The target is a DUF7661 domain-containing protein from Gammaproteobacteria: MKFDIFGKKILEVTRQGNEWQACYCGTGGVKRKAEDIRIPAGINEAELEDYIADIFHEWANAEHPHIIRLS

The starting binder is a 124-residue nanobody, numbered sequentially rather than by an antibody scheme: QVQLVESGGGLVQAGDSLRVSCAGSGFTFSAYTMGWFRQAPGKEREFVASILKEKWPDYADSVRGRFTISRDNAESMMYLQMNSLKPEDTAVYYCAAAEYYPGGLFLPSLIDYWGQGTQVTVSS

Predicted complex (target, then binder):
């Protein structure tokens, strides 16, 4: 799944075993591990959008007031 | 003056349940991520559980499915319900508070306030 984080970053989140892995998507398809975030294993897929919005809430702005799920 | 005061520790037998509590005062409780750490004799203090807002609990693998963290921001209280207790859960349990950080991190280096601890002892 991919999320547009308030117009600032594209975050890709994948389930790997019993854990979540998160990467920032860069230019040319380059991905960087998102080492600045923690996604608890107990967060289910349906909750991810809301959880990500909560842990990034300070990035919200008038132009981009919401997280957008891209995929 | 900020205070975190733990209570509810005690001696129980393996398989029993116990609920410990943390009362916070002197700060805006709802603005903090709250959590529990524990320290057994001769070991380093380790993460047990945290809760962001009233919605997003997180747990160490060793306690997942047995422990439940919750909080009541209106009463400035946090709780840890510990079920199916094992002797390896024996430790001093510490309440911890960290001002909200983007990214959902709850690390010892980020903790602003620690409680004094409450002893939990689980006999076999």
């Amino acid at each position: 799944m991919k999320f547009d984080i308030f117009g600032k970053k594209i975050l890709e989140v994948t389930r790997q075993g019993n854990e979540w892995q998160a990467c920032y998507c860069g230019t040319g398809g380059v991905k960087r591990k998102a080492e600045d975030i923690r996604i608890p294993a107990g967060i289910n897929e349906a909750e991810l959008e809301d959880y990500i919005a909560d842990i990034f809430h300070e990035w919200a702005n008038a132009e981009h007031p919401h997280i957008i799920r891209l995929s | 003056q900020v205070q975190l005061v733990e209570s509810g520790g005690g001696l129980v037998q393996a398989g029993d349940s116990l609920r410990v509590s943390c009362a916070g005062s002197g700060f805006t409780f709802s603005a903090y991520t709250m959590g529990w750490f524990r320290q057994a004799p001769g070991k380093e203090r380790e993460f047990v559980a945290s809760i962001l807002k009233e919605k997003w609990p997180d747990y160490a693998d060793s306690v997942r499915g047995r422990f439940t963290i919750s909080r009541d921001n209106a009463e400035s209280m946090m709780y840890l319900q510990m079920n199916s207790l094992k002797p390896e859960d024996t430790a001093v349990y510490y309440c911890a508070a960290a001002e909200y950080y983007p990214g959902g991190l709850f690390l010892p280096s980020l903790i602003d306030y620690w409680g004094q601890g409450t002893q939990v002892t689980v006999s076999s």

The site combines a target loop, including Asp36, Ile37, Arg38 and Pro40, with acidic and hydrophobic helical residues between Glu47 and Trp59. All structures and outcomes here are computed, not measured. Each variant is made from and compared with the reference, the best design so far.

Binder Gly103, in CDR3, makes backbone hydrogen bonds with target Arg38 and Ile55. Is Gly103His predicted to improve on the starting reference?

No, they are roughly equal, so glycine stays. Histidine keeps the bond to target Arg38, packs against Ile37, Ile55, Phe56 and Trp59, and hydrogen-bonds to Glu58. Losing the Ile55 backbone bond may offset these gains.

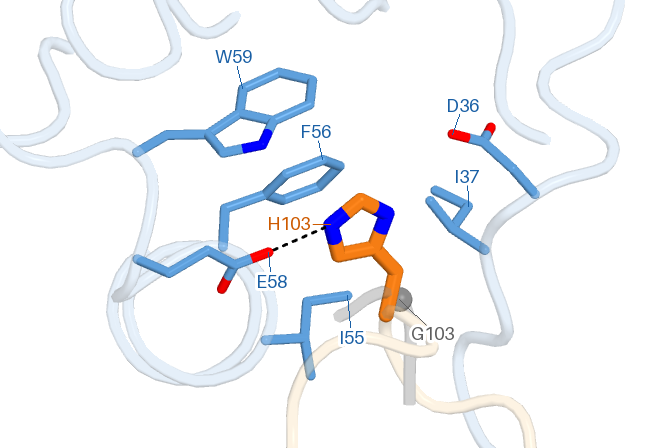
Gly103His, with the old residue gray, the new orange, and target residues including Ile37, Phe56 and Trp59 blue. Dashes in these pictures mark polar contacts in a single prediction; some don't hold up in repeat predictions, and the text doesn't count them.

Binder Leu105, in CDR3, rests against target Asp36. Up, down or flat: how does Leu105Asp affect predicted binding?

Down. The variant cannot be placed reliably, perhaps because its new carboxylate repels target Asp36.

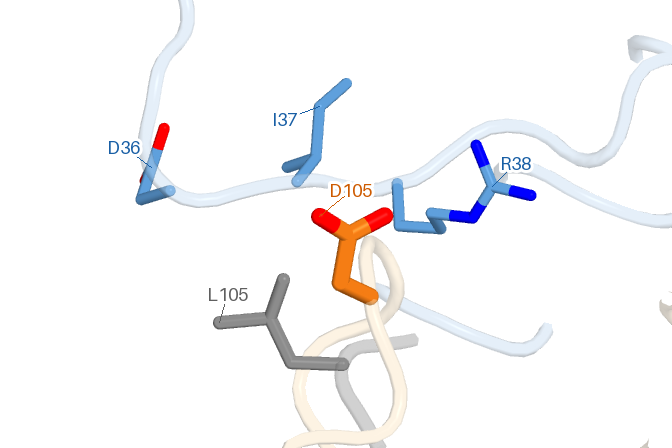
Leu105Asp, overlaid on the reference pose, with target Asp36, Ile37 and Arg38.

Binder Asp58, in CDR2, forms a salt bridge with target Arg38 and touches Pro40. Does Asp58Ser sacrifice predicted binding strength?

Yes, modelled strength falls, and the binding geometry becomes uncertain. The likely cause is that neutral serine cannot form the salt bridge.

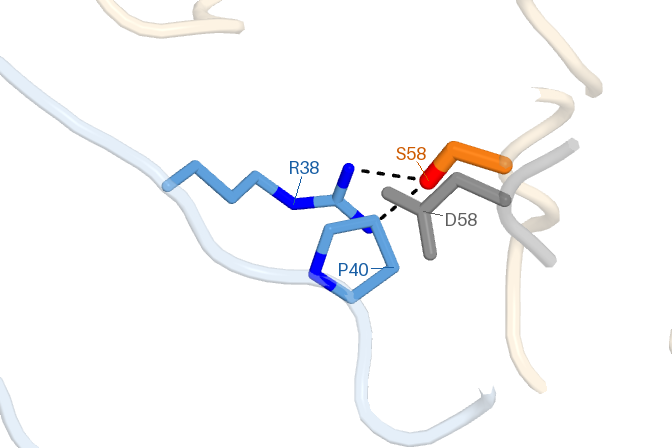
Asp58Ser with target Arg38 and Pro40.

Binder Trp56, in CDR2, lies against target Ile43, Glu47, Asp50, Tyr51 and Asp54, hydrogen-bonding to the last. Is Trp56Leu a predicted improvement?

No, it is a large step backward, with no dependable pose. Leucine is hydrophobic but probably too small for this patch, and its side chain cannot donate a hydrogen bond.

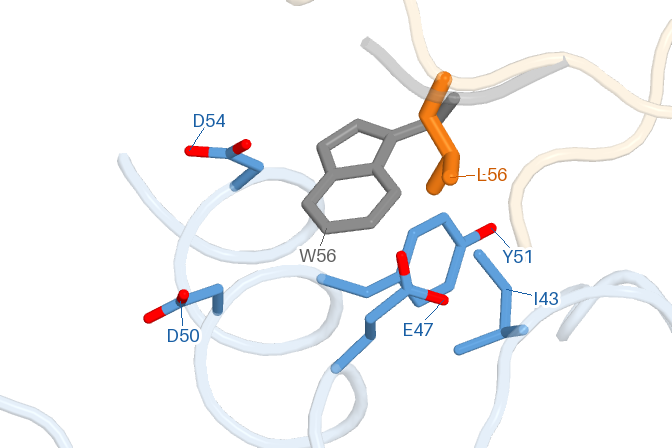
Trp56Leu, overlaid on the reference pose, with target Ile43, Tyr51 and Asp54.

In CDR3, binder Pro102 grazes target Asp36 and Ile55, while binder Gly103 makes its backbone bonds. With Pro102His+Gly103Tyr, is predicted binding up, down or flat?

Up, and this variant becomes the reference. His102 only brushes target Asp36. Tyr103 keeps the backbone bond to target Arg38, packs against Ile37, Phe56 and Trp59, and hydrogen-bonds to Trp59. A hydroxyl-tipped ring plausibly suits this hydrophobic patch, though the effects of the two edits cannot be separated here.

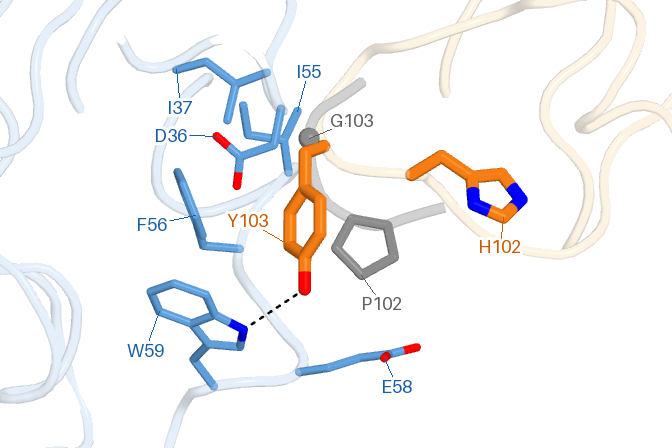
Pro102His+Gly103Tyr with target Asp36, Ile37, Phe56 and Trp59.

Binder Tyr103 now spans target Ile37, Phe56 and Trp59. Does Tyr103Val cost predicted strength?

Yes, it does. Valine touches target Asp36, Ile37 and Phe56, and binder Asp58 gains packing against target Arg38. Losing the target Trp59 contacts and the Arg38 backbone bond probably outweighs this.

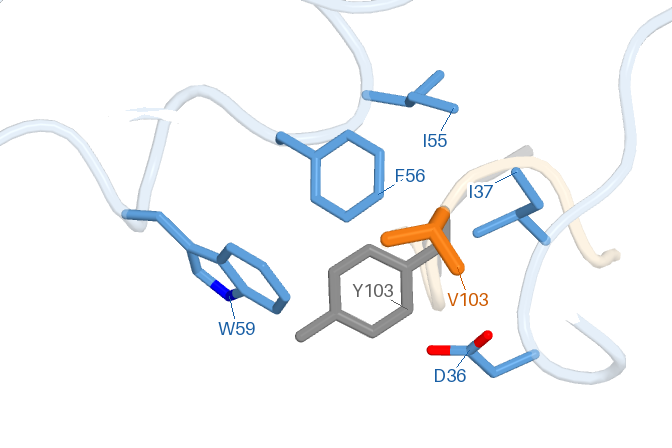
Tyr103Val with target Ile37, Phe56 and Trp59.

Binder Asp58 still pairs with target Arg38 beside Pro40. Is Asp58Phe predicted to improve on the reference?

No, it is far worse, and no trustworthy complex emerges. Phenylalanine removes the charge, as serine does, and its bulk may add a further penalty.

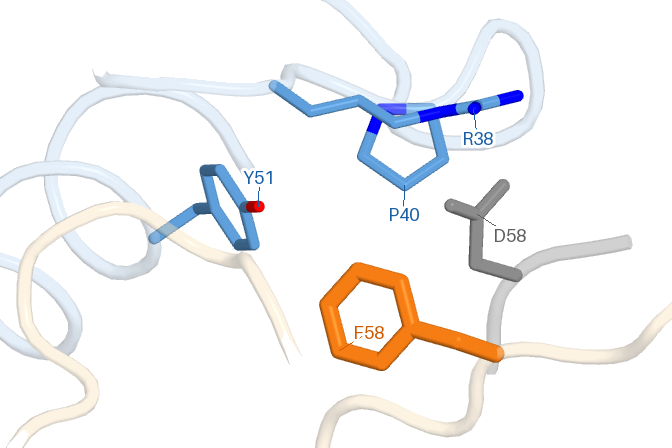
Asp58Phe with target Arg38, Pro40 and Tyr51.

Asp58Glu edits the same binder partner of target Arg38. Is predicted binding up, down or flat?

Down. Glutamate keeps the salt bridge and packs against target Arg38 and Pro40, so the contacts do not explain the loss. The longer side chain may fit less comfortably.

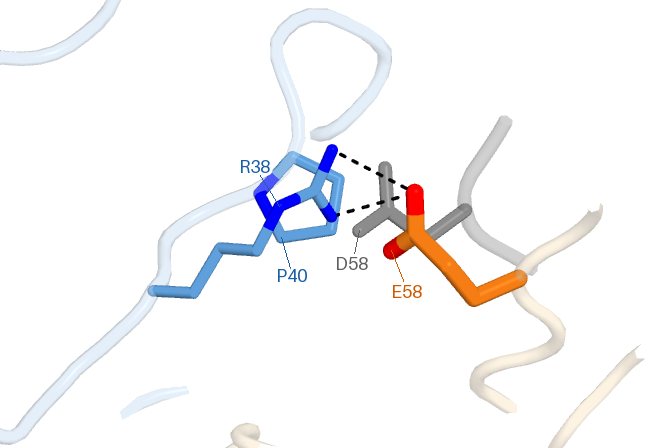
Asp58Glu with target Arg38 and Pro40.

Binder Tyr101, in CDR3, leans on target Asp54 and His57. Does Tyr101Phe sacrifice predicted strength?

No, modelled strength is roughly preserved, and the reference keeps tyrosine. Phenylalanine retains both contacts and adds target Ile55, while binder Leu105 loses its packing against target Asp36 and Ile37. The hydroxyl seems dispensable here.

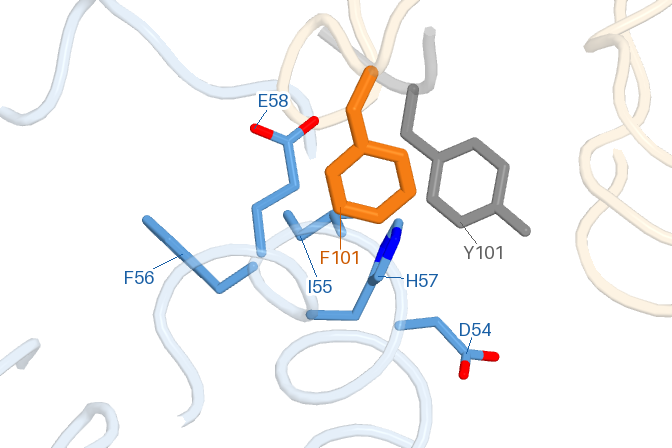
Tyr101Phe with target Asp54, Ile55 and His57.

Binder Asp58 pairs with target Arg38, and binder Tyr101 meets target Asp54 and His57. Is Asp58Arg+Tyr101Lys a predicted improvement?

No, it is a step backward. Arg58 packs against target Arg38 and Pro40, bringing like charges together, and Lys101 only skims target Glu58. Repulsion is a plausible cause, but neither edit is tested alone.

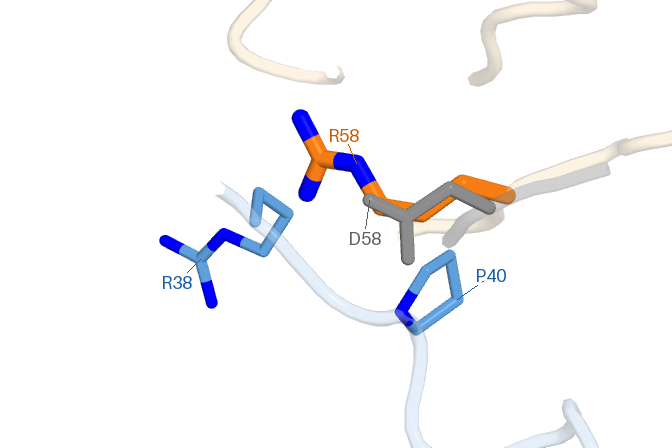
Asp58Arg, one edit of the pair, with target Arg38 and Pro40.

Binder Tyr100, in CDR3, has only a glancing contact with target Glu58 in this reference. Up, down or flat: how does Tyr100Asn affect predicted binding?

Up, and the edit is carried forward. Asn100 makes no lasting contact with the target, but binder Tyr101 now settles against target Glu58. The benefit may be indirect, with the removal of an underused ring letting the loop sit better.

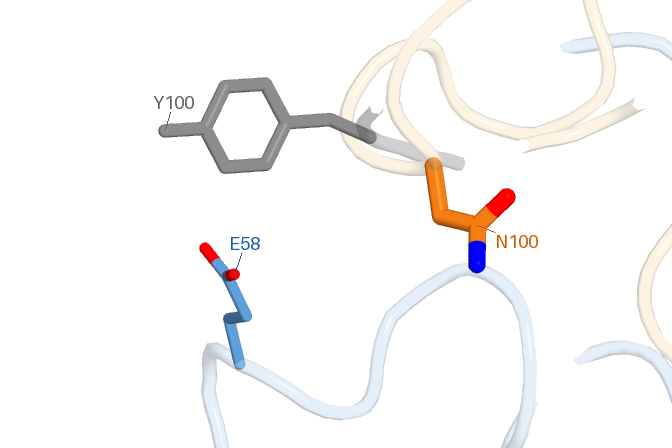
Tyr100Asn with target Glu58.

Binder Tyr103 covers target Ile37, Ile55, Phe56 and Trp59, while binder Leu105 lies along target Asp36, Ile37 and Arg38. Does Tyr103Trp+Leu105Lys give up predicted strength?

Yes, a great deal. Trp103 keeps target Ile37, Phe56 and the Arg38 backbone bond, but loses Ile55 and Trp59. Lys105 hydrogen-bonds to the backbone of target Glu35 and touches Asp36 and Ile37, but no longer Arg38. Either a poorly fitting ring or the new charge could be responsible.

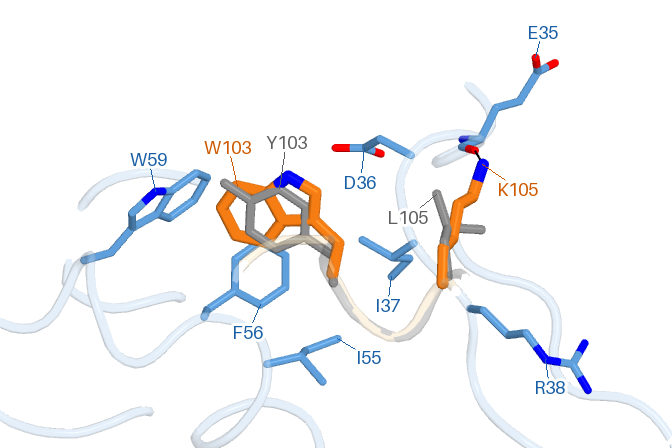
Tyr103Trp+Leu105Lys with target Glu35, Ile37, Arg38, Phe56 and Trp59.

Binder Trp56 still occupies the patch around target Ile43, Tyr51 and Asp54. Is Trp56Asn predicted to improve on the reference?

No, it falls far behind, and its placement is uncertain. Asparagine can donate a hydrogen bond but offers little surface. Together with the leucine result, this suggests that the patch needs the broad indole ring.

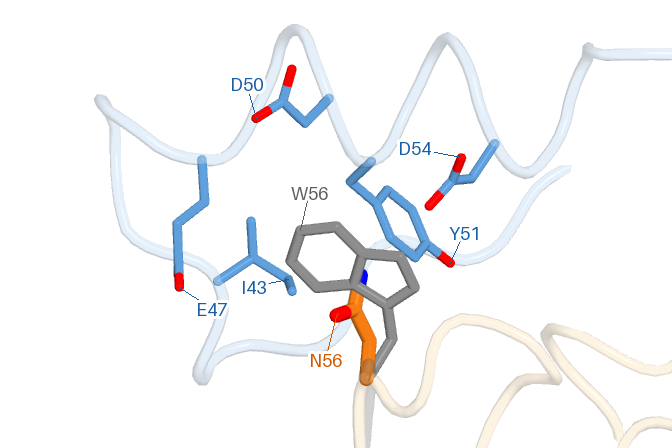
Trp56Asn, overlaid on the reference pose, with target Ile43, Tyr51 and Asp54.

Binder Leu52, in CDR2, lightly brushes target Tyr51 and Ile55. With Leu52Glu, is predicted binding up, down or flat?

Sharply down, with no reliable binding arrangement. Glutamate probably buries a charge beside hydrophobic residues on an already acidic helix. Even a light contact can evidently be sensitive to chemistry.

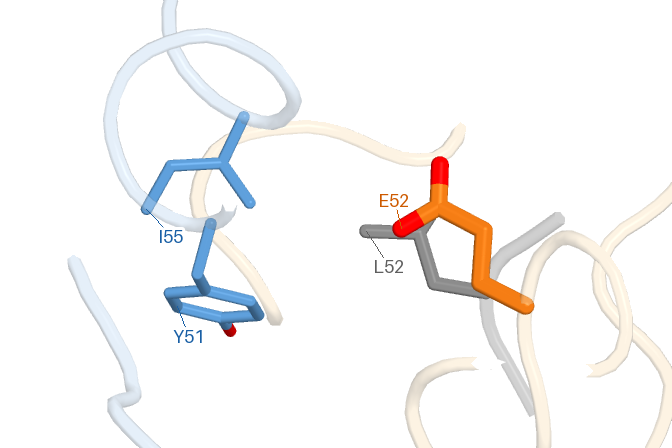
Leu52Glu with target Tyr51 and Ile55.

Binder Tyr101 rests against target Glu58. Does Tyr101Arg sacrifice predicted strength?

No, modelled strength improves, making this the new reference. Arg101 only grazes target Glu58, while binder Asn100 gains a backbone hydrogen bond with target His57. That bond may help, as may a positive charge near the acidic helix, though no salt bridge appears.

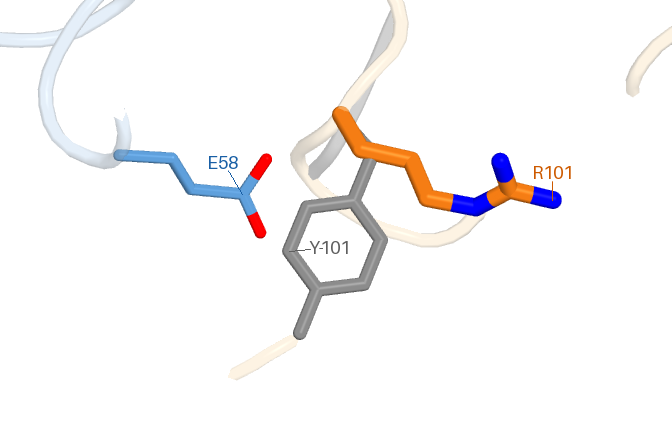
Tyr101Arg with target Glu58.

Binder Tyr103 still sits against target Ile37, Ile55, Phe56 and Trp59. Is Tyr103Glu a predicted improvement?

No, it is a large step backward. Glutamate keeps target Ile37, Phe56 and the Arg38 backbone bond, but loses Ile55 and Trp59 and puts a negative charge near Asp36. Binder Leu105 also loses target Arg38. Lost packing and repulsion probably both contribute.

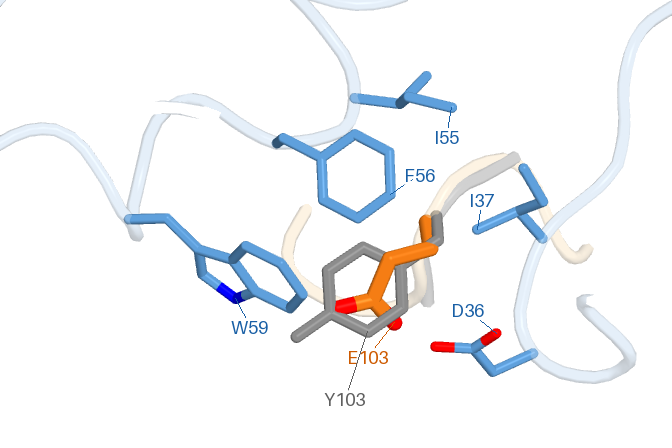
Tyr103Glu with target Asp36, Ile37, Phe56 and Trp59.

Binder Ala98 and Ser109, both in CDR3, have no consistent contact with the target. Up, down or flat: how does Ala98Gln+Ser109Asp affect predicted binding?

Down. Neither new residue steadily engages the target, so contacts offer no explanation. One or both edits might disturb the shape of the loop.

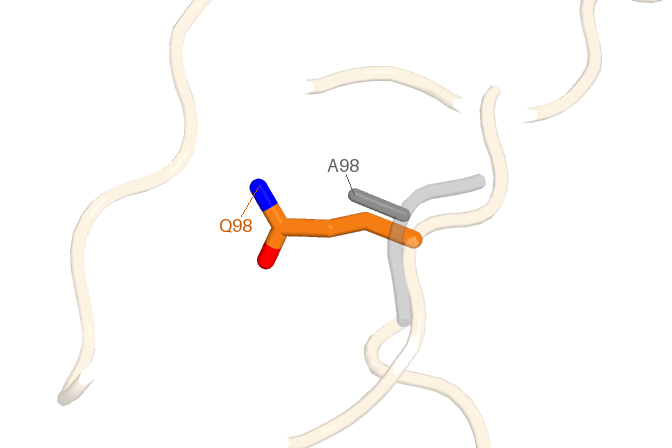
Ala98Gln, one edit of the pair, with no target residue near enough to draw.

Binder Lys55, in CDR2, just reaches target Asp54. Does Lys55Arg cost predicted strength?

No, modelled strength is about the same, and lysine stays. Arginine packs against target Asp50 and forms a salt bridge with it. The cost of shedding water from both charges may cancel the attraction.

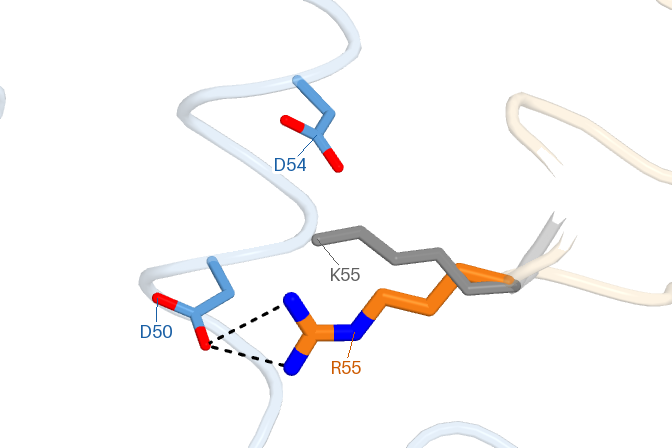
Lys55Arg with target Asp50 and Asp54.

The best design overall carries Tyr100Asn+Tyr101Arg+Pro102His+Gly103Tyr. It is predicted to be far better than the start, and its interface is modelled with confidence. Its sequence is: QVQLVESGGGLVQAGDSLRVSCAGSGFTFSAYTMGWFRQAPGKEREFVASILKEKWPDYADSVRGRFTISRDNAESMMYLQMNSLKPEDTAVYYCAAAENRHYGLFLPSLIDYWGQGTQVTVSS

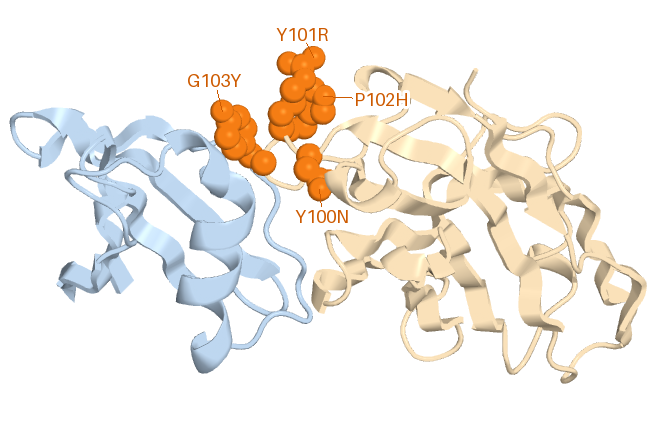
The whole final complex, with the target pale blue, the binder pale orange, and the side chains of Tyr100Asn+Tyr101Arg+Pro102His+Gly103Tyr as orange spheres.

Against this target, the predictions favor a binder that grips with both CDR2 and CDR3. In CDR2, they favor the large ring of Trp56 against the target helix and the short acidic Asp58 paired with target Arg38, where even glutamate does worse. Binder Leu52 is best kept hydrophobic. Binder Lys53 forms a salt bridge with target Asp54, although no variant tests it.

In CDR3, the predictions favor Tyr103, which covers target Ile37, Ile55, Phe56 and Trp59 and hydrogen-bonds to Trp59 and the Arg38 backbone. Binder Leu105 supplies hydrophobic packing along the target loop. Binder Asn100 and Arg101 are each preferred to tyrosine despite making little direct contact.

The changes to avoid are shrinking binder Trp56 or Tyr103, removing the charge of binder Asp58, and placing acids at binder positions 52, 103 or 105. Extra contacts, even a new salt bridge, do not by themselves guarantee better predicted binding.